The binder covered a mostly helical surface of a CBS domain-containing protein, running along a helical stretch near the target's C-terminus and extending onto neighbouring loops. This surface presented a mixture of basic, acidic and nonpolar side chains.

The target sequence was: MLIDKLHALTSPRLAMIDVNATVQAAARSLSTPGIGLVVVCNGNGGAEGVLSKSDLVRHLVSSASSVPPVSALMSRPIVSCTPEDDLHGVWQTMAATSLQNMPVVDVGARPIGILDIRDAMKALFEREEIQEQMLSNYVAGVGYR

The binder, an 89-residue minibinder that faced the target with its second and third helices, started as: SPDEARQESLKAQLRELIAQMRELAASDLPPREKDDKAVALRKTLYAIDDQAERFSWNEELMDLVEQAFDEMLDLHAQVRRELEEAARQ

This is the structural model for those sequences.
């Protein structure tokens, strides 16, 4: 299954901010239900880095007298996937690297969605469950009714 | 409040689900029967996860969701190994 088939799941989880945006803007995005990662973009719309809730928490427990830009807090380089990538391979990468969320990027590294590892697992198991049901129905259909 | 009660209910359901997954993994049920029960528990997890998503700020709830998915993955891998061994017999 290609990541492209998951657009309905990945598109709603996309949150983007500019490299010049404030930490407060990132925090507002991450406060939205269903948003687990914010992509930090350059002036051309390309993905430069990502910010998670844990990144913000680390900032909040530091000196309160300093407000760094998002570019100073973001994680780089990004680990991303494309619509042409295979879901099982992407899930294995996410599991192996402990990534809960992964950007989906198009040509030119423009973010078009965020893959949540739970959605990936649900999609893989639903595909497997459907395949087992099809096999069960085939075996029953071979026998005369 | 109703939202707090719902969040606590979801946490309780997840703790019970995790226990059920562990009990199933430890059982001596035939692999096919164990797989059928694991599929049912997986569907229950999906229903709980859908309800929990709107409470994403509750870290304890989200940790339990993650734990339940990890337990589900472990259970699935175990049942697949048992089914493969049974097929070789």
């Amino acid at each position: 299954m290609l990541i492209d088939k998951l657009h309905a799941l990945t598109s709603p989880r996309l949150a983007m901010i500019d490299v010049n945006a404030t930490v407060q803007a990132a925090a507002r995005s991450l406060s939205t239900p269903g948003i687990g990662l914010v992509v930090v973009c350059n002036g051309n719309g390309g993905a430069e880095g990502v910010l998670s809730k844990s990144d913000l928490v680390r900032h909040l427990v530091s000196s309160a007298s300093s407000v760094p830009p998002v570019s100073a807090l973001m994680s780089r380089p990004i680990v991303s996937c494309t619509p042409e990538d295979d879901l099982h391979g992407v899930w294995q990468t996410m599991a192996a690297t402990s990534l809960q969320n992964m950007p989906v990027v198009d040509v030119g590294a423009r973010p078009i969605g965020i893959l949540d590892i739970r959605d990936a697992m649900k999609a893989l198991f639903e595909r497997e469950e459907i395949q087992e049901q099809m096999l069960s129905n085939y075996v029953a259909g071979v026998g005369y009714r | 409040s109703p939202d707090e009660a719902r969040q606590e209910s979801l946490k309780a359901q997840l703790r019970e689900l995790i226990a059920q997954m562990r009990e199933l993994a430890a059982s001596d049920l035939p692999p096919r029967e164990k797989d059928d029960k694991a599929v049912a528990l997986r569907k229950t997890l999906y229903a709980i996860d859908d309800q929990a998503e709107r409470f994403s700020w509750n870290e304890e709830l989200m940790d339990l969701v993650e734990q339940a998915f990890d337990e589900m993955l472990d259970l699935h891998a175990q049942v697949r190994r048992e089914l493969e061994e049974a097929a070789r017999q």

All complex structures were computed, and the effect of each mutation on binding was estimated from those models rather than measured. Each candidate carried one mutation made on the working design, the best variant so far, and was compared with it.

The first candidate carried H76V in helix 3, where the histidine lay against target F125 and hydrogen-bonded to target E128. It ranked worse, and the starting design was retained. The variant could not be placed reliably on the target, so its contacts were unknown, although a short, nonpolar valine could not have supplied that hydrogen bond.

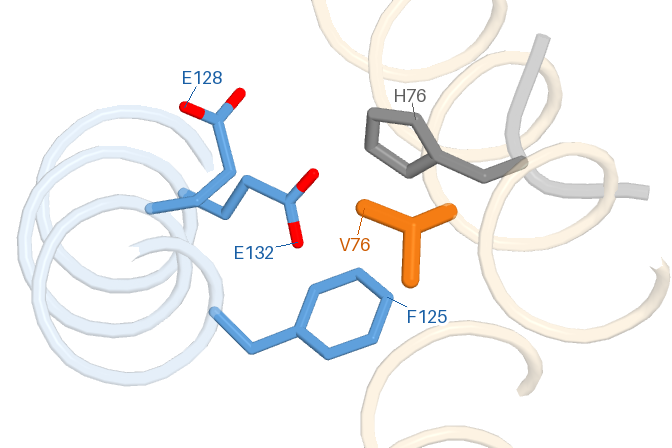
H76V near target F125, E128 and E132, with the old side chain in gray, the new one in orange and target residues in blue. Dashes in these pictures mark polar contacts in a single prediction; the text goes by what most predictions agree on, which may be fewer bonds.

D35F replaced a helix 2 aspartate that had no consistent contact with the target. This candidate outperformed the start in silico and became the working design. The binder shifted, F35 settled against target E129, E132, Q133 and S136, and binder R32 gained packing and hydrogen bonds with target S136. The ring probably helped by covering the carbon-rich parts of these polar side chains, while removing a negative charge from an acidic neighbourhood.

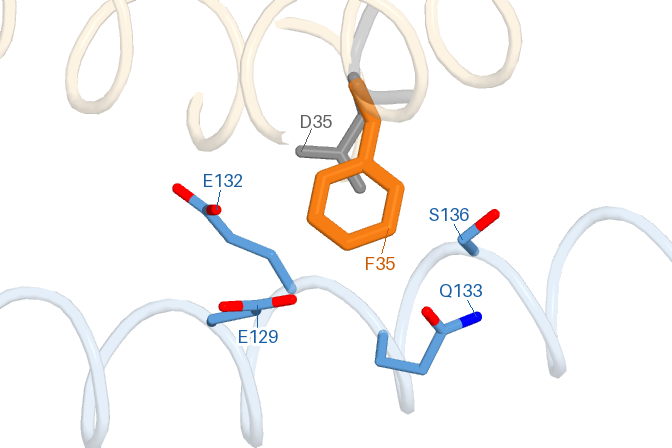
D35F beside target E129, E132, Q133 and S136, with the old binder superposed on the new pose.

E53Q neutralized a helix 2 glutamate that formed a salt bridge with target R13 and rested on target G34. Predicted affinity fell. The glutamine only grazed target R13, G34 and R118, and binder D49 lost its packing against R118. Since glutamine and glutamate are similar in size, the charge was probably what mattered.

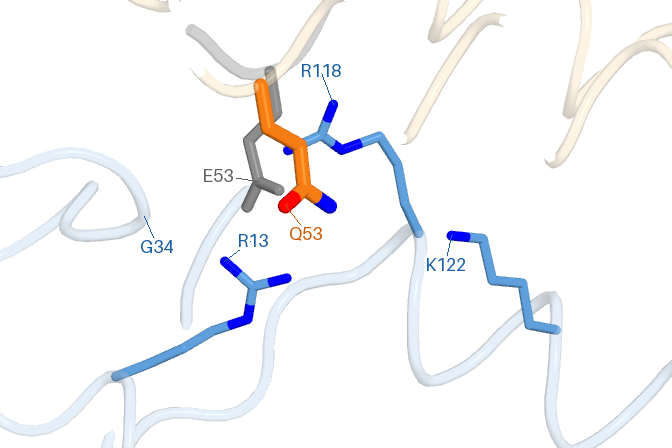
E53Q with target R13, G34, R118 and K122.

One helical turn away, D49A changed an aspartate that lay against target R118 and formed salt bridges with both it and target K122. The result was a poorer predicted binder. Alanine hardly reached R118, and binder F69 lost contact with K122, suggesting that the carboxylate both paired with these basic side chains and helped position them.

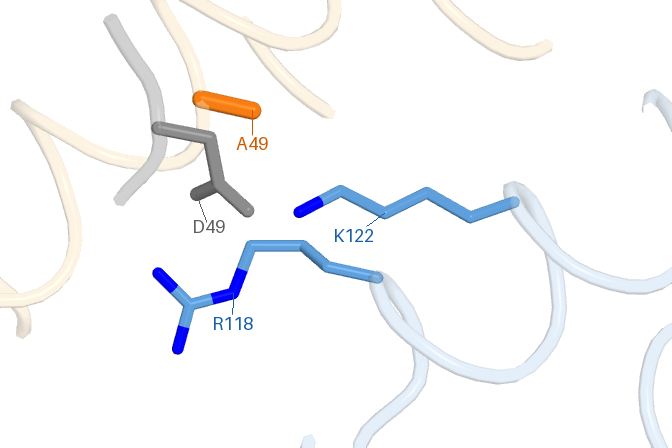
D49A facing target R118 and K122.

R42V altered the helix 2 arginine that lay across target F125 and formed a salt bridge with target E129. The candidate ranked far worse, and modelling gave no dependable binding orientation. Valine presumably lacked the reach and charge to serve both partners.

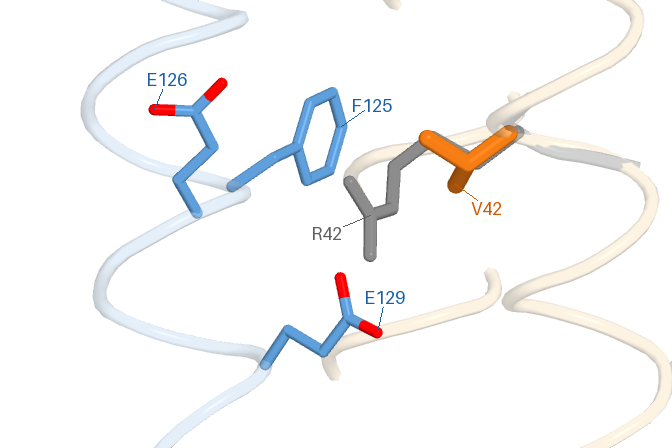
R42V near target F125, E126 and E129, with the variant superposed on the earlier design's pose.

In helix 3, D70W replaced an aspartate with no persistent target partner. The mutation was predicted to be tolerated, leaving the ranking about the same, and was not kept. Tryptophan did reach target A95 and I117, so added nonpolar contact did not by itself ensure a better design.

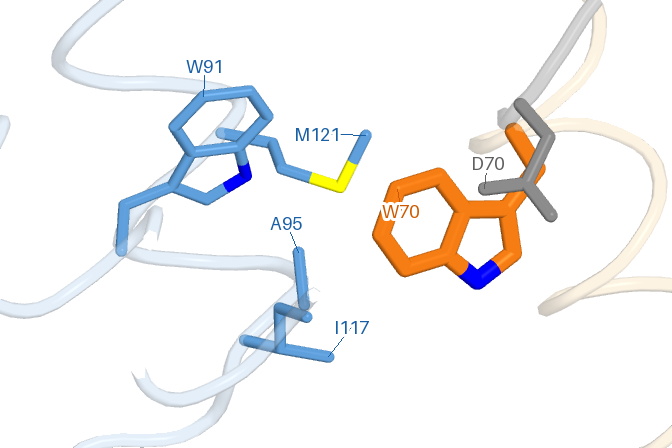
D70W with target W91, A95, I117 and M121.

F35W enlarged the binder ring that sat among target E129, E132, Q133 and S136. This variant underperformed in silico. Tryptophan kept only E129 and E132, while binder R32 lost its hydrogen bond to the S136 backbone and its contacts with target V139 and A140. The bulkier ring may have kept this end of helix 2 from seating closely.

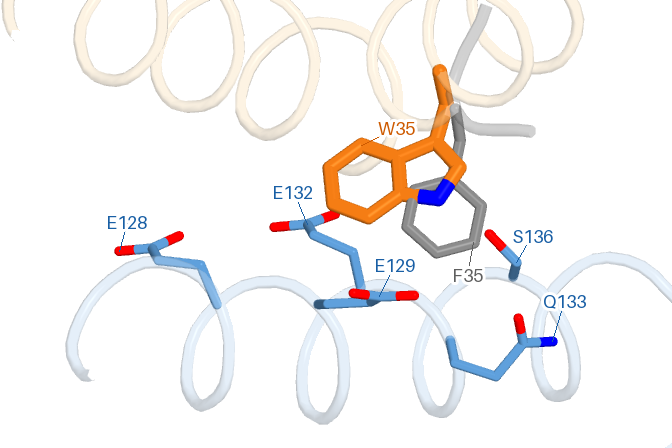
F35W among target E129, E132, Q133 and S136.

R42I returned to the binder arginine that linked target F125 and E129. It was predicted to be severely damaging, and no reliable complex emerged. As with valine, a branched nonpolar side chain seemed unable to substitute for a long one with a positive tip.

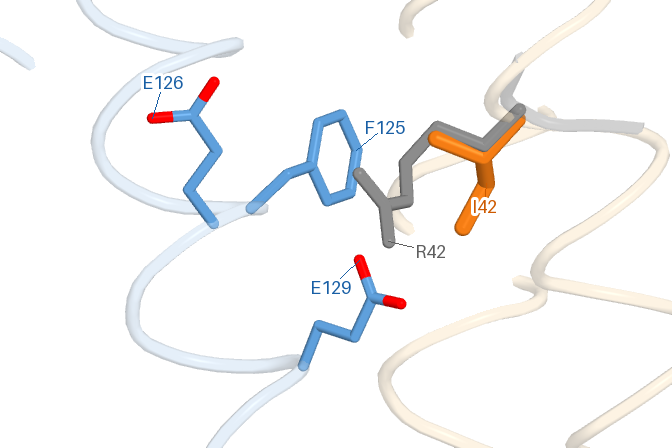
R42I near target F125, E126 and E129, with the variant overlaid on the earlier design's pose.

Near the end of helix 3, A86I replaced an alanine in contact with target V139. Predicted affinity fell. Isoleucine still touched V139, but binder L83 parted from target S136, perhaps because the extra bulk held the helices slightly apart.

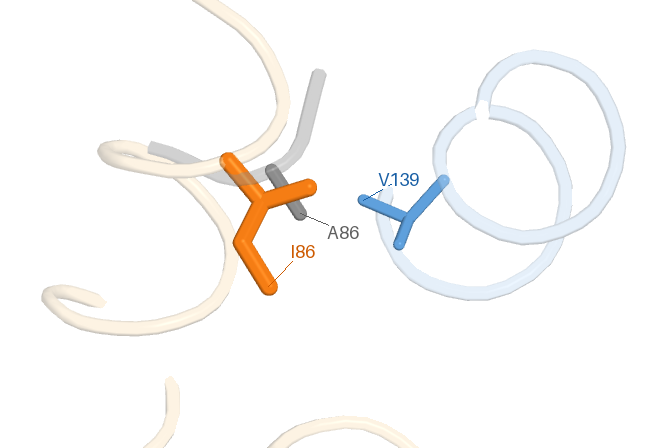
A86I opposite target V139.

S56D lay in the loop between binder helices 2 and 3, where serine hydrogen-bonded to target K53. The candidate was a far better predicted binder and became the working design. Aspartate formed a salt bridge with K53 and a hydrogen bond to the backbone of target G34. Pairing with the lysine's charge while also engaging the backbone probably anchored the loop more firmly.

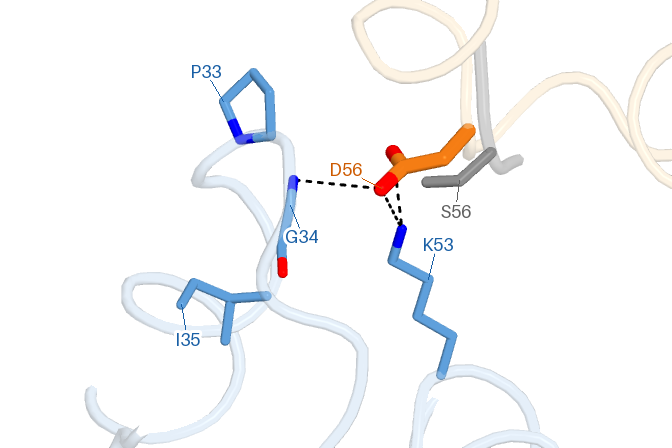
S56D with target P33, G34, I35 and K53.

A87M lengthened a helix 3 side chain that rested against target Y138. It ranked far worse. Methionine touched both Y138 and target L135, and binder E84 also reached L135, but binder H76 lost its packing on target E128. These contacts did not readily explain so large a drop, though crowding may have displaced the helix.

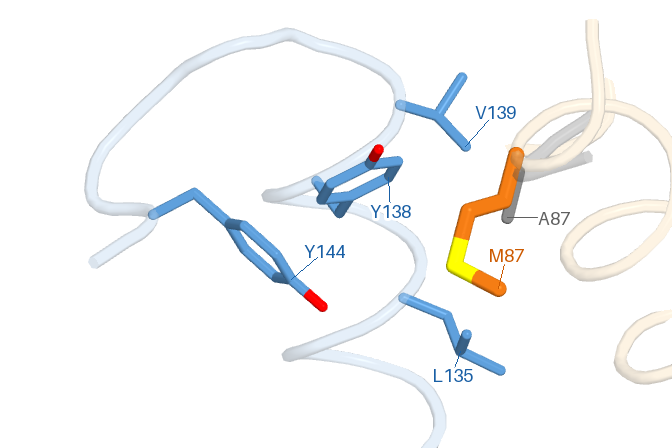
A87M beside target L135, Y138, V139 and Y144.

L83F exchanged the helix 3 leucine nestled among target E132, L135 and S136 for an aromatic residue. Predicted affinity fell sharply. Phenylalanine retained only L135, while binder H76 and A86 lost their packing on target E128 and V139, respectively. The rigid ring apparently fitted poorly, disturbing contacts on either side.

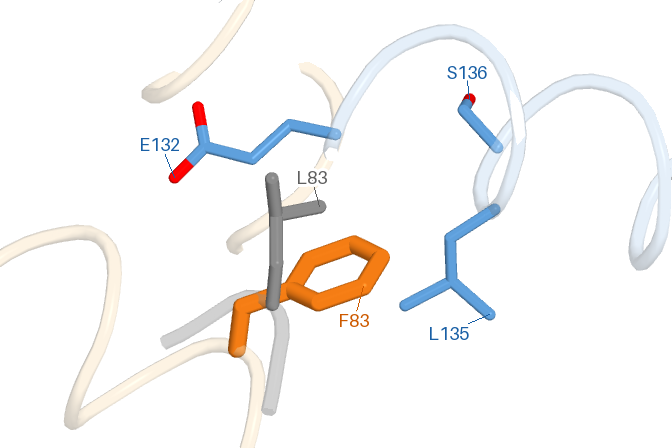
L83F among target E132, L135 and S136.

R32P changed an arginine near the start of helix 2 that hydrogen-bonded to target S136 and lay against S136, V139 and A140. The mutation was predicted to be advantageous and was carried forward. Proline gave up S136 but kept V139 and A140. Binder H76 gained a hydrogen bond to target E128, and binder R80 gained packing and a salt bridge with target E132. Proline is often well accommodated in a helix's first turn, and its compact ring may have let helix 3 settle better.

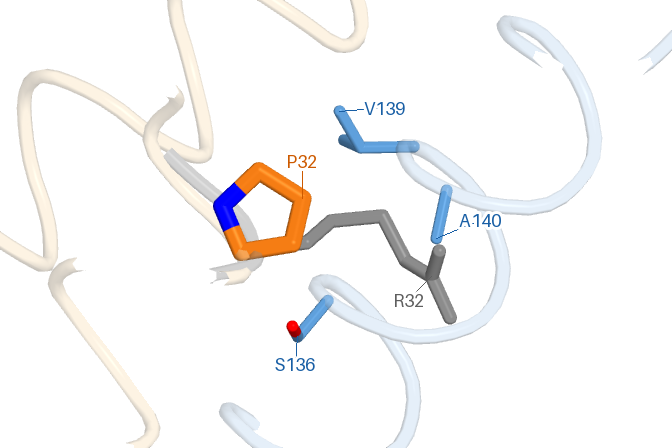
R32P with target S136, V139 and A140.

F35I replaced the binder phenylalanine, which now touched target E132, Q133 and S136. This was a poorer predicted binder. Isoleucine reached only E132, and although binder L83 gained contact with target V139, binder H76 lost its hydrogen bond to target E128. Together with the aspartate and tryptophan variants, this suggested a preference for a flat ring of moderate size.

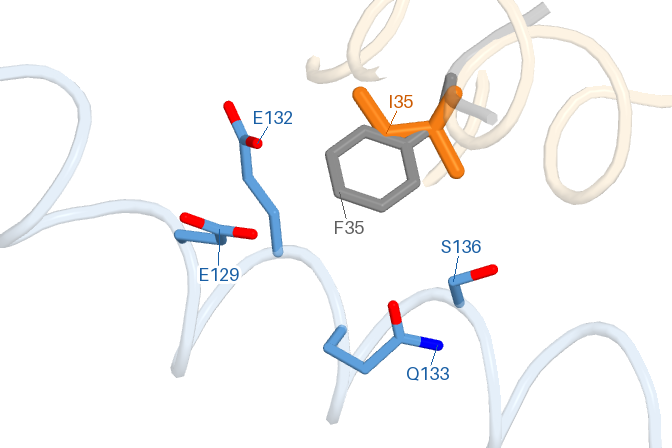
F35I beside target E129, E132, Q133 and S136.

In helix 3, E66Y altered a glutamate that hydrogen-bonded to target Q100. Predicted affinity was essentially unchanged, and the glutamate was retained. Tyrosine spread over target Q100, I117 and R118, but binder H76 lost hydrogen bonds to target E128 and E132, so the gains and losses may have cancelled.

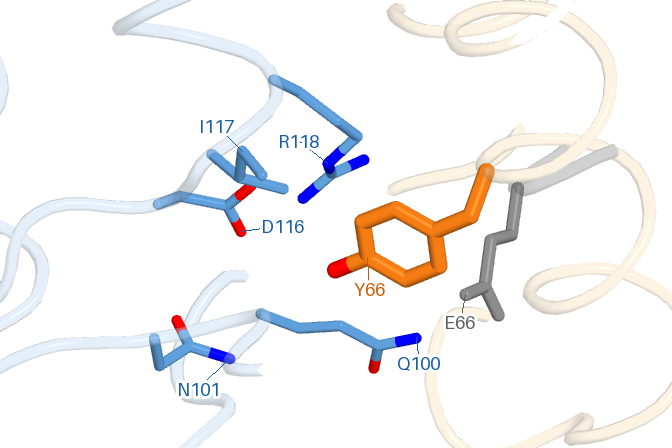
E66Y near target Q100, I117 and R118.

Y46D replaced a helix 2 tyrosine that leaned on target K122. The candidate ranked better and became the working design. Aspartate kept the K122 contact, and binder R42 gained a salt bridge with target E126, although D46 itself sat close to the like-charged E126 and binder H76 lost its hydrogen bond to target E128. The new salt bridge and the lysine's nearby positive charge plausibly outweighed those costs.

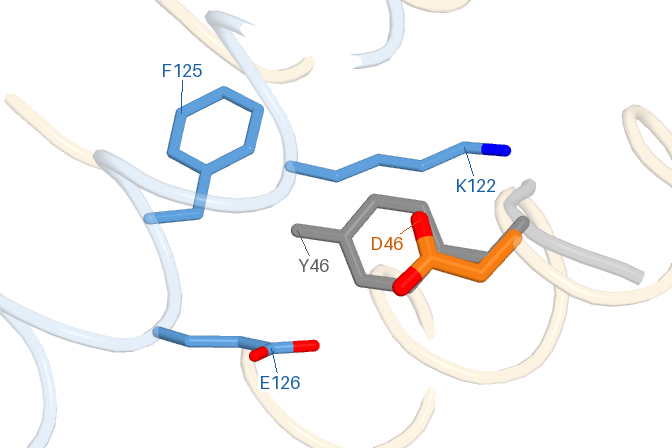
Y46D with target K122, F125 and E126.

The best design overall combined R32P, D35F, Y46D and S56D. It ranked far better than the start and had a confidently predicted interface.

Its sequence was: SPDEARQESLKAQLRELIAQMRELAASDLPPPEKFDKAVALRKTLDAIDDQAERFDWNEELMDLVEQAFDEMLDLHAQVRRELEEAARQ

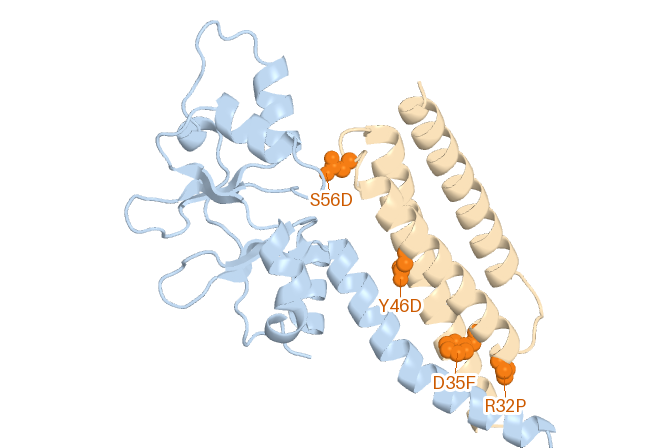
The final complex, with the target in pale blue, the binder in pale orange and side chains that differ from the start as orange spheres.

Taken together, the predictions favored acidic binder residues opposite the target's basic patch: D46, D49 and D50 around target R118 and K122, E53 against target R13, and D56 against target K53 and the G34 backbone. At the centre, they favored the long, positive R42 and the polar ring of H76. Both bordered target F125 while reaching nearby glutamates, and the branched nonpolar replacements tried at these positions were predicted to be damaging. Binder F69, M72 and L73 provided the modelled hydrophobic cover around target M121 and F125, though they were never varied.

Toward the target's C-terminus, the predictions favored closely sized nonpolar side chains on the binder: proline at 32, phenylalanine at 35, leucine at 83 and alanine at 86 and 87. They argued against neutralizing binder positions 49 and 53 or adding bulk at 35, 83, 86 and 87, and showed no benefit from large aromatic residues at 66 or 70.